Nanobody variants against a Faecalibacillus intestinalis kinase domain-containing protein

The target is a protein kinase domain-containing protein from Faecalibacillus intestinalis.

Target sequence: MIVLELEVIKEIPQKRITLVRELDKRNIYIKKELKTYNKTIWEKLKQLDIEGIPHIYSIEENEDGLEIIEEYLACQTLSDILDEHTFSNLEAYQIIRQLCIILDVLHQQDPQITHRDIKPENIFYDGKQVYLFDFDIARNYIENQKKRYYGVRKSRLCSS

Starting nanobody, numbered sequentially along the chain: QVQLQESGGGLVQAGGSLRLSCTYSGQTFSISELGWFRQAPGKERETVATITVNLGITQYADAVKGRFTISRDNAKDTVYLEMNSLKPEDTAVYYCASYINIYGVIDETNWGQGTQVTVSS

The two are predicted to dock like this:
Amino acid sequence: MIVLELEVIKEIPQKRITLVRELDKRNIYIKKELKTYNKTIWEKLKQLDIEGIPHIYSIEENEDGLEIIEEYLACQTLSDILDEHTFSNLEAYQIIRQLCIILDVLHQQDPQITHRDIKPENIFYDGKQVYLFDFDIARNYIENQKKRYYGVRKSRLCSS
Amino acid sequence: QVQLQESGGGLVQAGGSLRLSCTYSGQTFSISELGWFRQAPGKERETVATITVNLGITQYADAVKGRFTISRDNAKDTVYLEMNSLKPEDTAVYYCASYINIYGVIDETNWGQGTQVTVSS
Repeated sequence: MIVLELEVIKEIPQKRITLVRELDKRNIYIKKELKTYNKTIWEKLKQLDIEGIPHIYSIEENEDGLEIIEEYLACQTLSDILDEHTFSNLEAYQIIRQLCIILDVLHQQDPQITHRDIKPENIFYDGKQVYLFDFDIARNYIENQKKRYYGVRKSRLCSS
Repeated sequence: QVQLQESGGGLVQAGGSLRLSCTYSGQTFSISELGWFRQAPGKERETVATITVNLGITQYADAVKGRFTISRDNAKDTVYLEMNSLKPEDTAVYYCASYINIYGVIDETNWGQGTQVTVSS
């Protein structure tokens, strides 16, 4: 289906996103407009279409920057869930396991893709699937030639 | 916004049962939690029960635990309150409400118009 025109539903400046909808349709999307970006990372994320990363529908570059249309996550962040709920040991394990799988796929890329901001506010959970959000500042490891740390102990939680 | 419509209220004798329904419509994509609240004449509105949309986590006021059950039918955009072992002190206007949470930064509450429940002794 060709996306011809999107209407703005709500701006969320705290996350630098805009909720949009196809005119006369019910589908909701996230629009990002980036002035600082690595287009190659975004194009690779779209190509990989990793389970647990919001689907990327389009990437358009223009004189003003990069426009990205991605999947709206109709679920809560881990931060919000944890304010009112305690996960069972099994559920916590499954959440951590899924995060490790997602990160492993990203780290296996050449050049390696790194997520700079892994925290409960950027992790979404719908009861079955974990999603990582906010790749706006993701970087290739080699590009910076410095150590990168993705929160505390994520590599110790994955089998390495 | 979200529109909510309650139904199923009425008069019932103590010890009886009643099921309230609330249909919700509009911009429902961002509803994170639904709830039932009640207000007796001259009293403040109080929480009765809540349910989270994705995980189905329920919470109940102490006064209704074991007697009331909140549930949701995702296919029908409807939330229910099953009320058993009703007491005269359960007499109130019952309101449905939706909590909208968008990406952890937008919080909004929408209210229905309410449905009367009267429990006679």

All structures and binding outcomes here come from computed models of the interface, and none is measured.

The first variant, p.Phe29Leu + p.Tyr103Ile, ranks far worse than the starting nanobody. Originally, Phe29 in CDR1 rests on target Ile9, Leu19, Ile28 and Tyr72. Tyr103 in CDR3 sits among target Ile17, Ile30, Tyr72, Leu73, Phe124 and Phe133, and hydrogen-bonds to the Leu73 backbone. Smaller aliphatic side chains may underfill these hydrophobic sites, but the variant has no reliable pose and the two effects cannot be separated. The starting nanobody remains the working design.

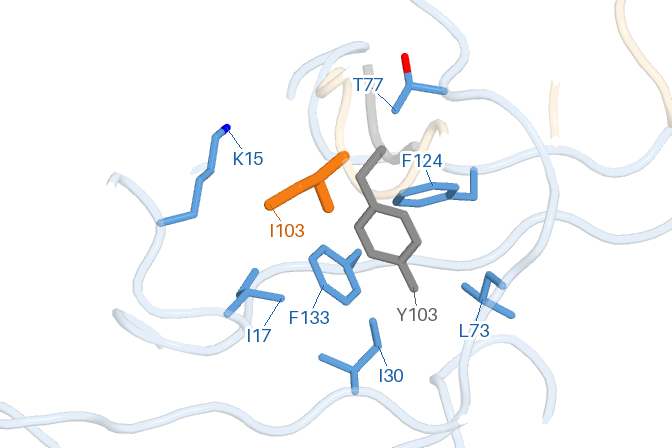
p.Tyr103Ile near target Ile17, Ile30 and Phe133, with the old side chain gray, the new one orange and target residues blue. Only one of the repeated predictions is pictured each time, with dashes for its possible hydrogen bonds; the discussion ignores those that don't recur across predictions.

p.Ser30Arg + p.Asn54Gly is predicted to impair binding severely. Ser30 in CDR1 only grazes target Tyr72, while Asn54 in CDR2 hydrogen-bonds to the target's Ala74 backbone and touches Cys75 and Asp126. Glycine has no side chain to offer, and arginine adds bulk and charge. Either could explain why the model finds no dependable placement.

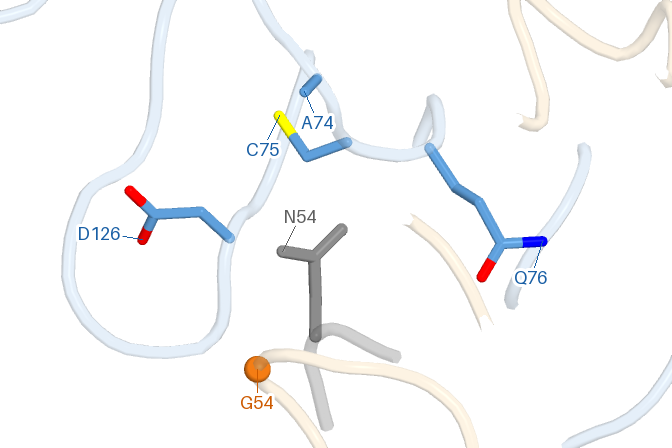
p.Asn54Gly with target Ala74, Cys75, Gln76 and Asp126.

With p.Ile100Tyr in CDR3, the nanobody ranks worse. Ile100 makes no consistent target contact and the tyrosine variant's pose is uncertain, so the contacts offer no explanation.

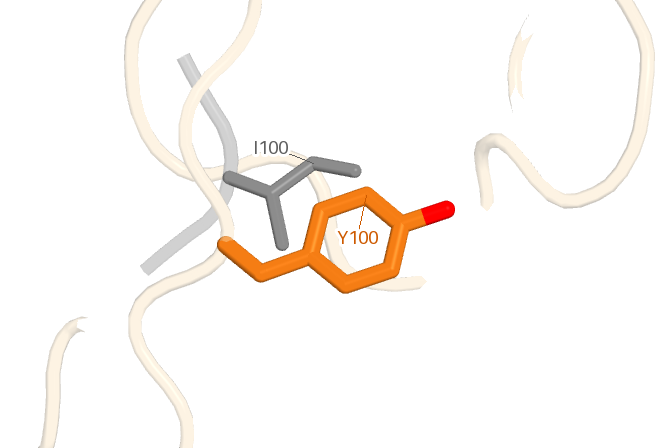
p.Ile100Tyr, with no target residue near enough to draw.

The CDR3 pair p.Tyr103Phe + p.Glu108Asp is predicted to weaken binding greatly. Phenylalanine lacks the hydroxyl available for Tyr103's bond to the target's Leu73 backbone, and aspartate shortens the side chain that forms a salt bridge with target Lys10. Both polar links may suffer, although no trustworthy pose emerges to show it.

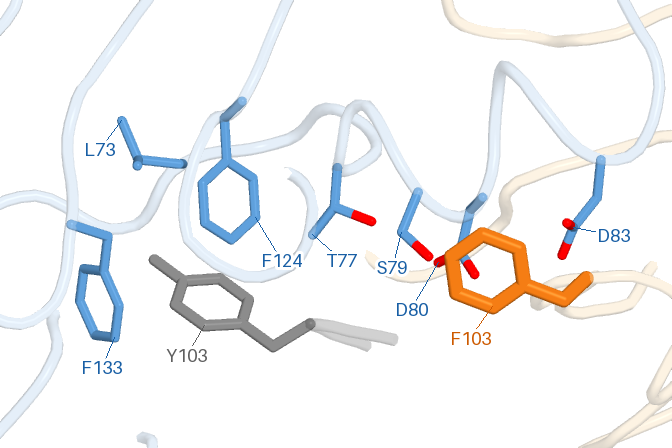
p.Tyr103Phe laid onto the earlier pose, near target Leu73, Phe124 and Phe133.

p.Ile57Thr in CDR2 ranks worse. Ile57 leans on target His85, and the smaller, more polar threonine probably covers that ring less well. The variant cannot be placed with confidence.

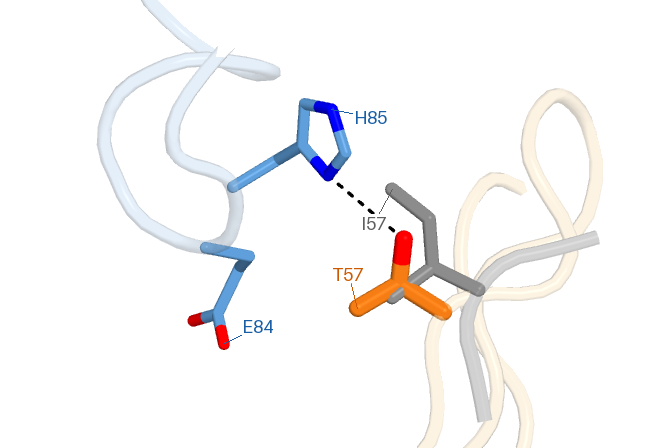
p.Ile57Thr beside target Glu84 and His85.

For p.Tyr103Arg + p.Val105Ile, the prediction is weaker binding. The first mutation puts a charge into the largely hydrophobic site around Tyr103, and the second enlarges a CDR3 residue that touches target Gln14. The resulting pose is too uncertain to tell which matters.

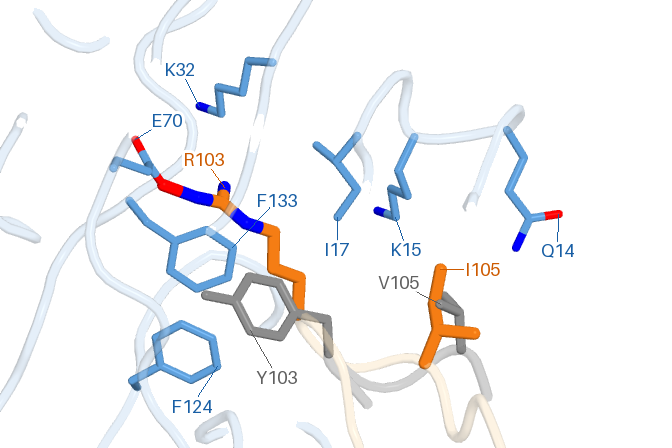
p.Tyr103Arg + p.Val105Ile with target Gln14, Ile17, Glu70 and Phe133.

On its own, p.Tyr103Arg ranks about level with the working design. Arginine keeps contact with target Ile17, Ile30, Phe124 and Phe133 and forms a salt bridge with Glu70, but gives up Tyr72 and Leu73 and approaches the positive Lys32. Elsewhere, binder Asn101 gains a hydrogen bond to target Asp80, while binder Leu55 leaves target Tyr125. Gains and losses seem to cancel, and the mutation is not kept.

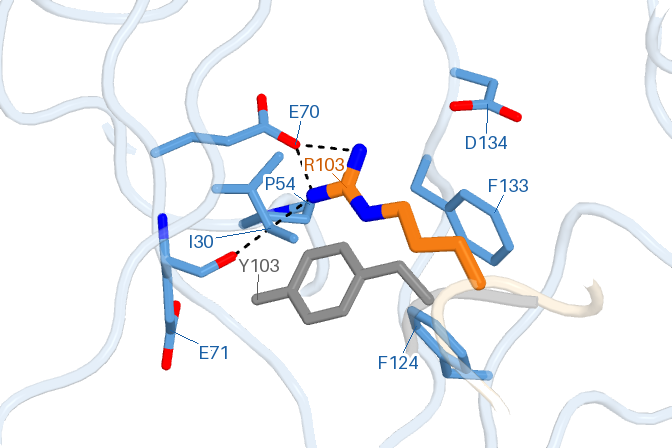
p.Tyr103Arg near target Ile30, Glu70 and Phe133, with the old binder laid onto the new pose.

p.Ile100Tyr + p.Asp107Glu is predicted to strengthen binding greatly and becomes the working design. Neither CDR3 position had a consistent contact before. Now the pose shifts, with Tyr100 lying against target Ile9, Lys10, Leu19 and Tyr72, and Glu107 against Lys10 and Ile12. Binder Tyr103 gains a hydrogen bond to target Glu70. Binder Glu33 moves away from the like-charged target Glu84, while binder Asn54 loses its Ala74 and Cys75 contacts.

An aromatic ring suits this mostly hydrophobic strand surface, and glutamate reaches farther than aspartate. Since p.Ile100Tyr alone ranked worse, the tyrosine appears to need Glu107, whose effect alone is untested.

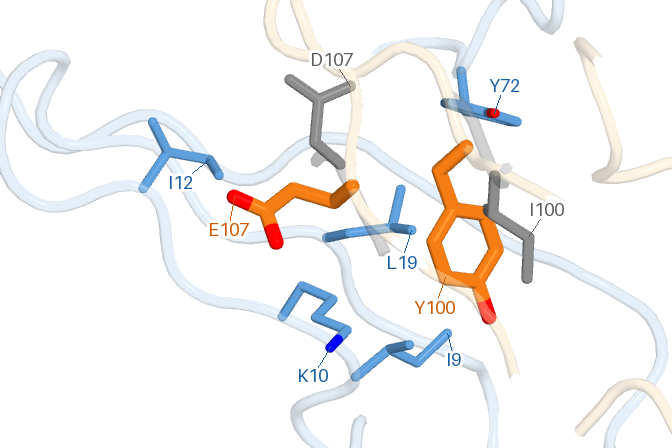
p.Ile100Tyr + p.Asp107Glu with target Ile9, Lys10, Ile12, Leu19 and Tyr72, with the old binder laid onto the new pose.

Adding p.Asn101Tyr + p.Glu108Asp gives a variant that ranks far worse. In the working design, CDR3 residue Asn101 touches target Cys75 and makes a backbone hydrogen bond to Tyr72, and Glu108 makes one to target Lys10. Side-chain changes need not break backbone bonds, but a bulky ring at 101 could displace the loop. With no reliable pose and two mutations, that is conjecture.

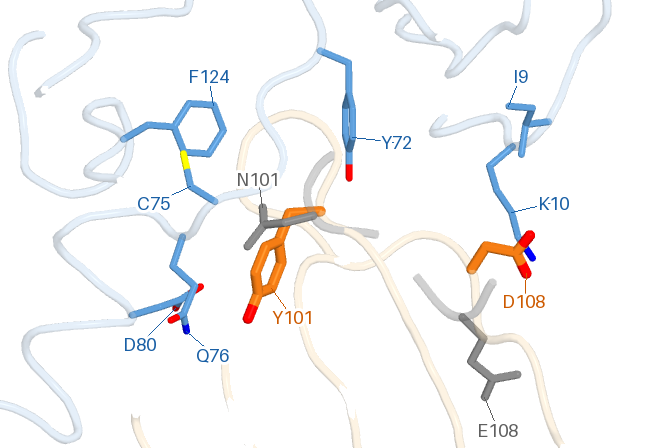
p.Asn101Tyr + p.Glu108Asp laid onto the earlier pose, near target Lys10, Tyr72 and Cys75.

p.Tyr100Phe is predicted to impair binding. Of the tyrosine's partners on the target, phenylalanine keeps Leu19 and loses Ile9, Lys10 and Tyr72. A new salt bridge from binder Glu107 to target Lys10 does not make up the difference. The hydroxyl may help seat the ring or extend its reach.

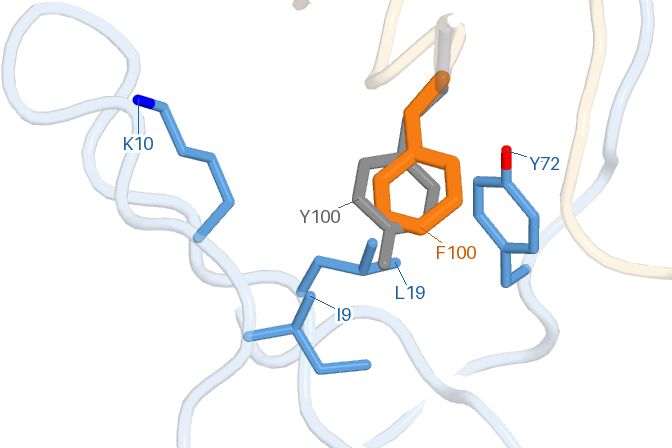
p.Tyr100Phe with target Ile9, Lys10, Leu19 and Tyr72.

Predicted binding is essentially unchanged by p.Val105Ile. Both side chains rest on target Ile12 and Lys15, so the extra carbon finds no new partner. Val105 stays.

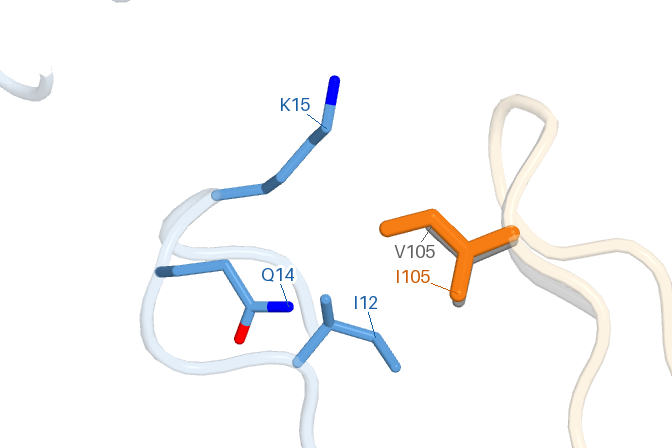
p.Val105Ile beside target Ile12, Gln14 and Lys15.

The single mutation p.Asn101Met ranks far worse. A longer, nonpolar side chain replaces the asparagine next to target Tyr72 and Cys75, and the model no longer settles on a pose. Together with the Tyr101 variant, this suggests that the position favors a compact polar residue.

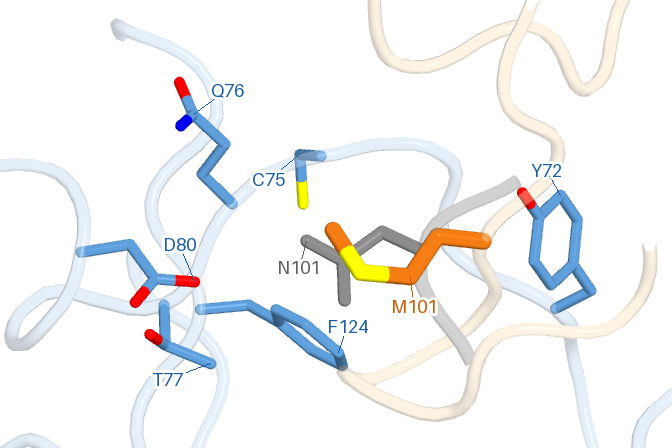
p.Asn101Met laid onto the earlier pose, near target Tyr72, Cys75 and Asp80.

p.Ile31Arg + p.Ile102Tyr is predicted to weaken binding sharply. Ile31 in CDR1 just brushes target Ala74, whereas Ile102 in CDR3 nestles among target Lys10, Ile12, Ile17 and Leu19. Tyrosine may be too large for that spot, though the arginine could also contribute, and the new pose is unreliable.

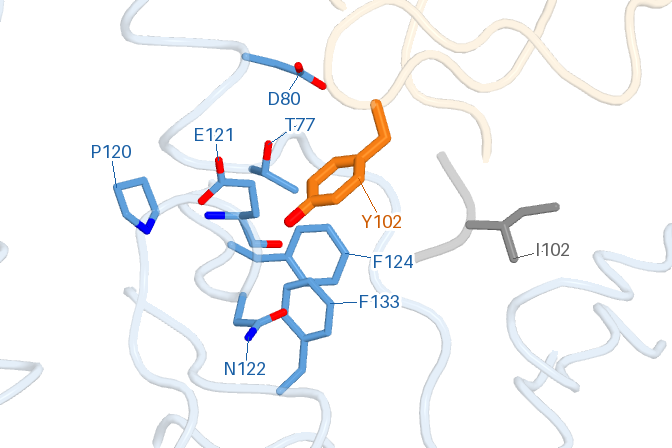
p.Ile102Tyr laid onto the earlier pose, near target Thr77, Asp80, Phe124 and Phe133.

A far worse ranking follows p.Glu33Trp + p.Glu108Arg. Glu33 in CDR1 has only a glancing contact with target Gln76, and tryptophan needs much more room. Arginine at 108 brings a positive charge close to target Lys10. Crowding and repulsion are both plausible, but there is no convincing pose to check them against.

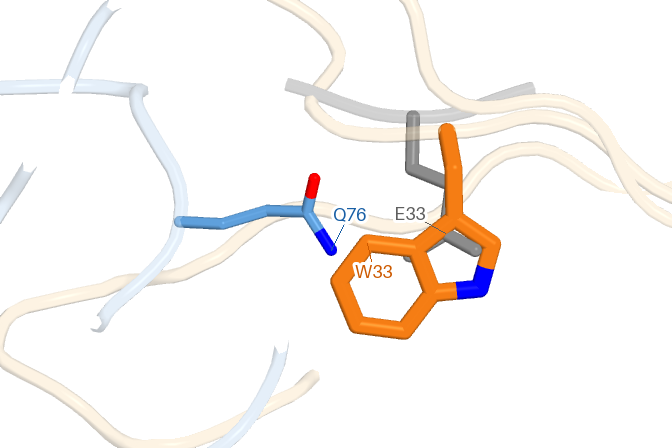
p.Glu33Trp next to target Gln76.

p.Ile57Leu + p.Tyr100Arg is predicted to impair binding substantially. Leu57 holds on to target His85 but loses Ile81. Arg100 retains only target Leu19, and binder Tyr103 trades its packing against target Glu70 and Asp134 for Phe124. A flexible, positive side chain seems ill suited to the hydrophobic patch beside target Lys10, although the leucine may share the cost.

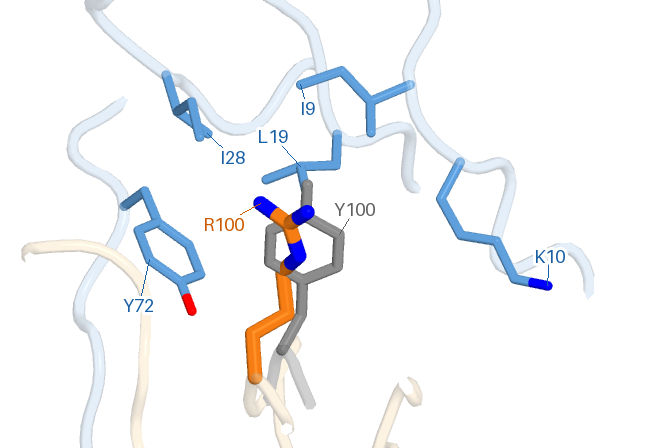
p.Tyr100Arg with target Ile9, Lys10, Leu19, Ile28 and Tyr72.

p.Asn54Phe is predicted to improve binding and joins the working design. Asn54 touches only target Asp126 in the shifted pose, whereas phenylalanine also covers Ala74 and Cys75. Binder Ser32 switches from packing against target Ala74 to hydrogen-bonding with its backbone. Binder Leu55 and Asn101 lose contact with target Gly127 and Cys75, respectively. The ring probably helps by burying small, nonpolar loop residues that asparagine no longer reached.

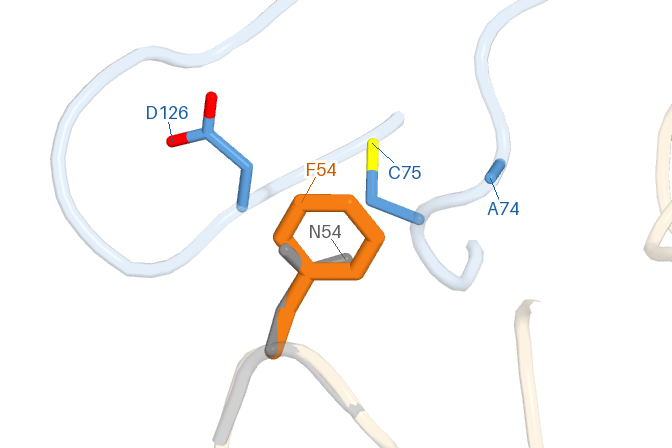
p.Asn54Phe with target Ala74, Cys75 and Asp126.

The ranking hardly moves with p.Phe29His. By now Phe29 contacts only target Ile28, and histidine merely skims target Arg26 and Ala74. The position appears to contribute little in this pose, and phenylalanine is retained.

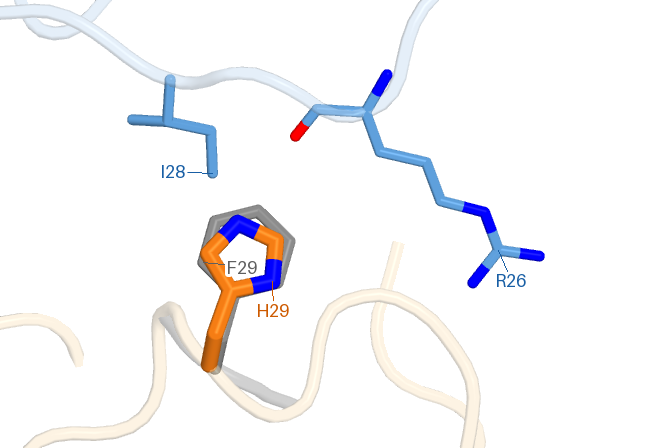
p.Phe29His near target Arg26 and Ile28.

p.Ser32Gly + p.Tyr103Arg ranks far worse. Glycine removes the CDR1 serine that hydrogen-bonds to the target's Ala74 backbone. Tyr103 here lies against target Ile17, Ile30, Phe133 and Asp134 and hydrogen-bonds to both Lys32 and Glu70, where arginine could repel the lysine. Arginine was tolerated in the starting design, so the shifted pose, the loss of Ser32 or both may account for the difference. No dependable structure is available to distinguish them.

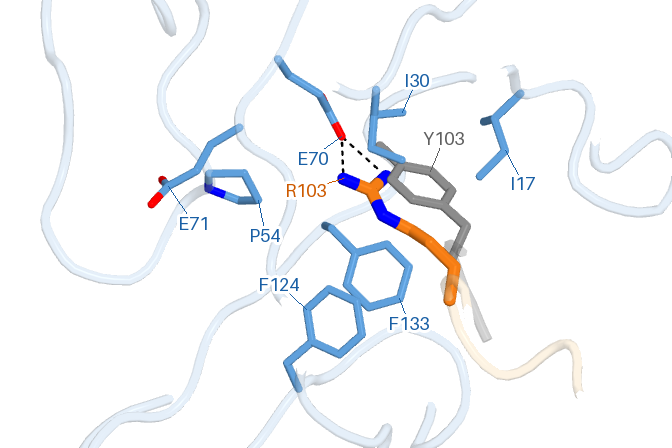
p.Tyr103Arg near target Ile17, Ile30, Glu70 and Phe133.

The best design overall carries p.Asn54Phe + p.Ile100Tyr + p.Asp107Glu. It ranks far better than the starting nanobody, and its interface is predicted with confidence.

Final sequence: QVQLQESGGGLVQAGGSLRLSCTYSGQTFSISELGWFRQAPGKERETVATITVFLGITQYADAVKGRFTISRDNAKDTVYLEMNSLKPEDTAVYYCASYYNIYGVIEETNWGQGTQVTVSS

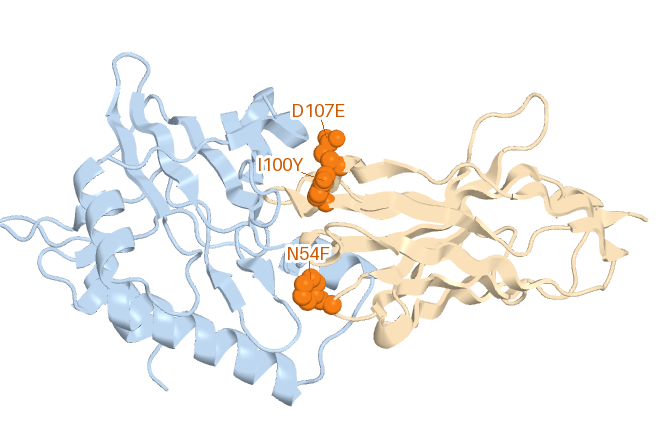
The whole final complex, with the target pale blue, the binder pale orange and the side chains that differ from the start as orange spheres.

Against this target, the predictions favor a CDR3 that covers the hydrophobic strand surface at Ile9, Ile12 and Leu19. That means tyrosine at binder position 100 paired with glutamate at 107, isoleucine at 102, and valine or isoleucine at 105. At 103 they favor tyrosine, which combines packing on target Ile17, Ile30 and Phe133 with hydrogen bonds to Lys32 and Glu70. Binder Asn101 and Glu108 supply backbone bonds to target Tyr72 and Lys10 and are best retained, although 108 was only changed alongside other mutations.

In CDR2, the models prefer an aromatic ring at 54 over target Ala74 and Cys75, with hydrophobic Leu55 against target Ile81 and Tyr125, and Ile57 against His85. In CDR1, Ser32 bonds to the target's Ala74 backbone, and position 29 accepts phenylalanine or histidine. The predictions argue against phenylalanine at 100, larger side chains at 101 and threonine at 57. Less certainly, because the evidence comes from paired mutations, they also disfavor positive charges near target Lys10, extra bulk at 102 and glycine at 32 or 54.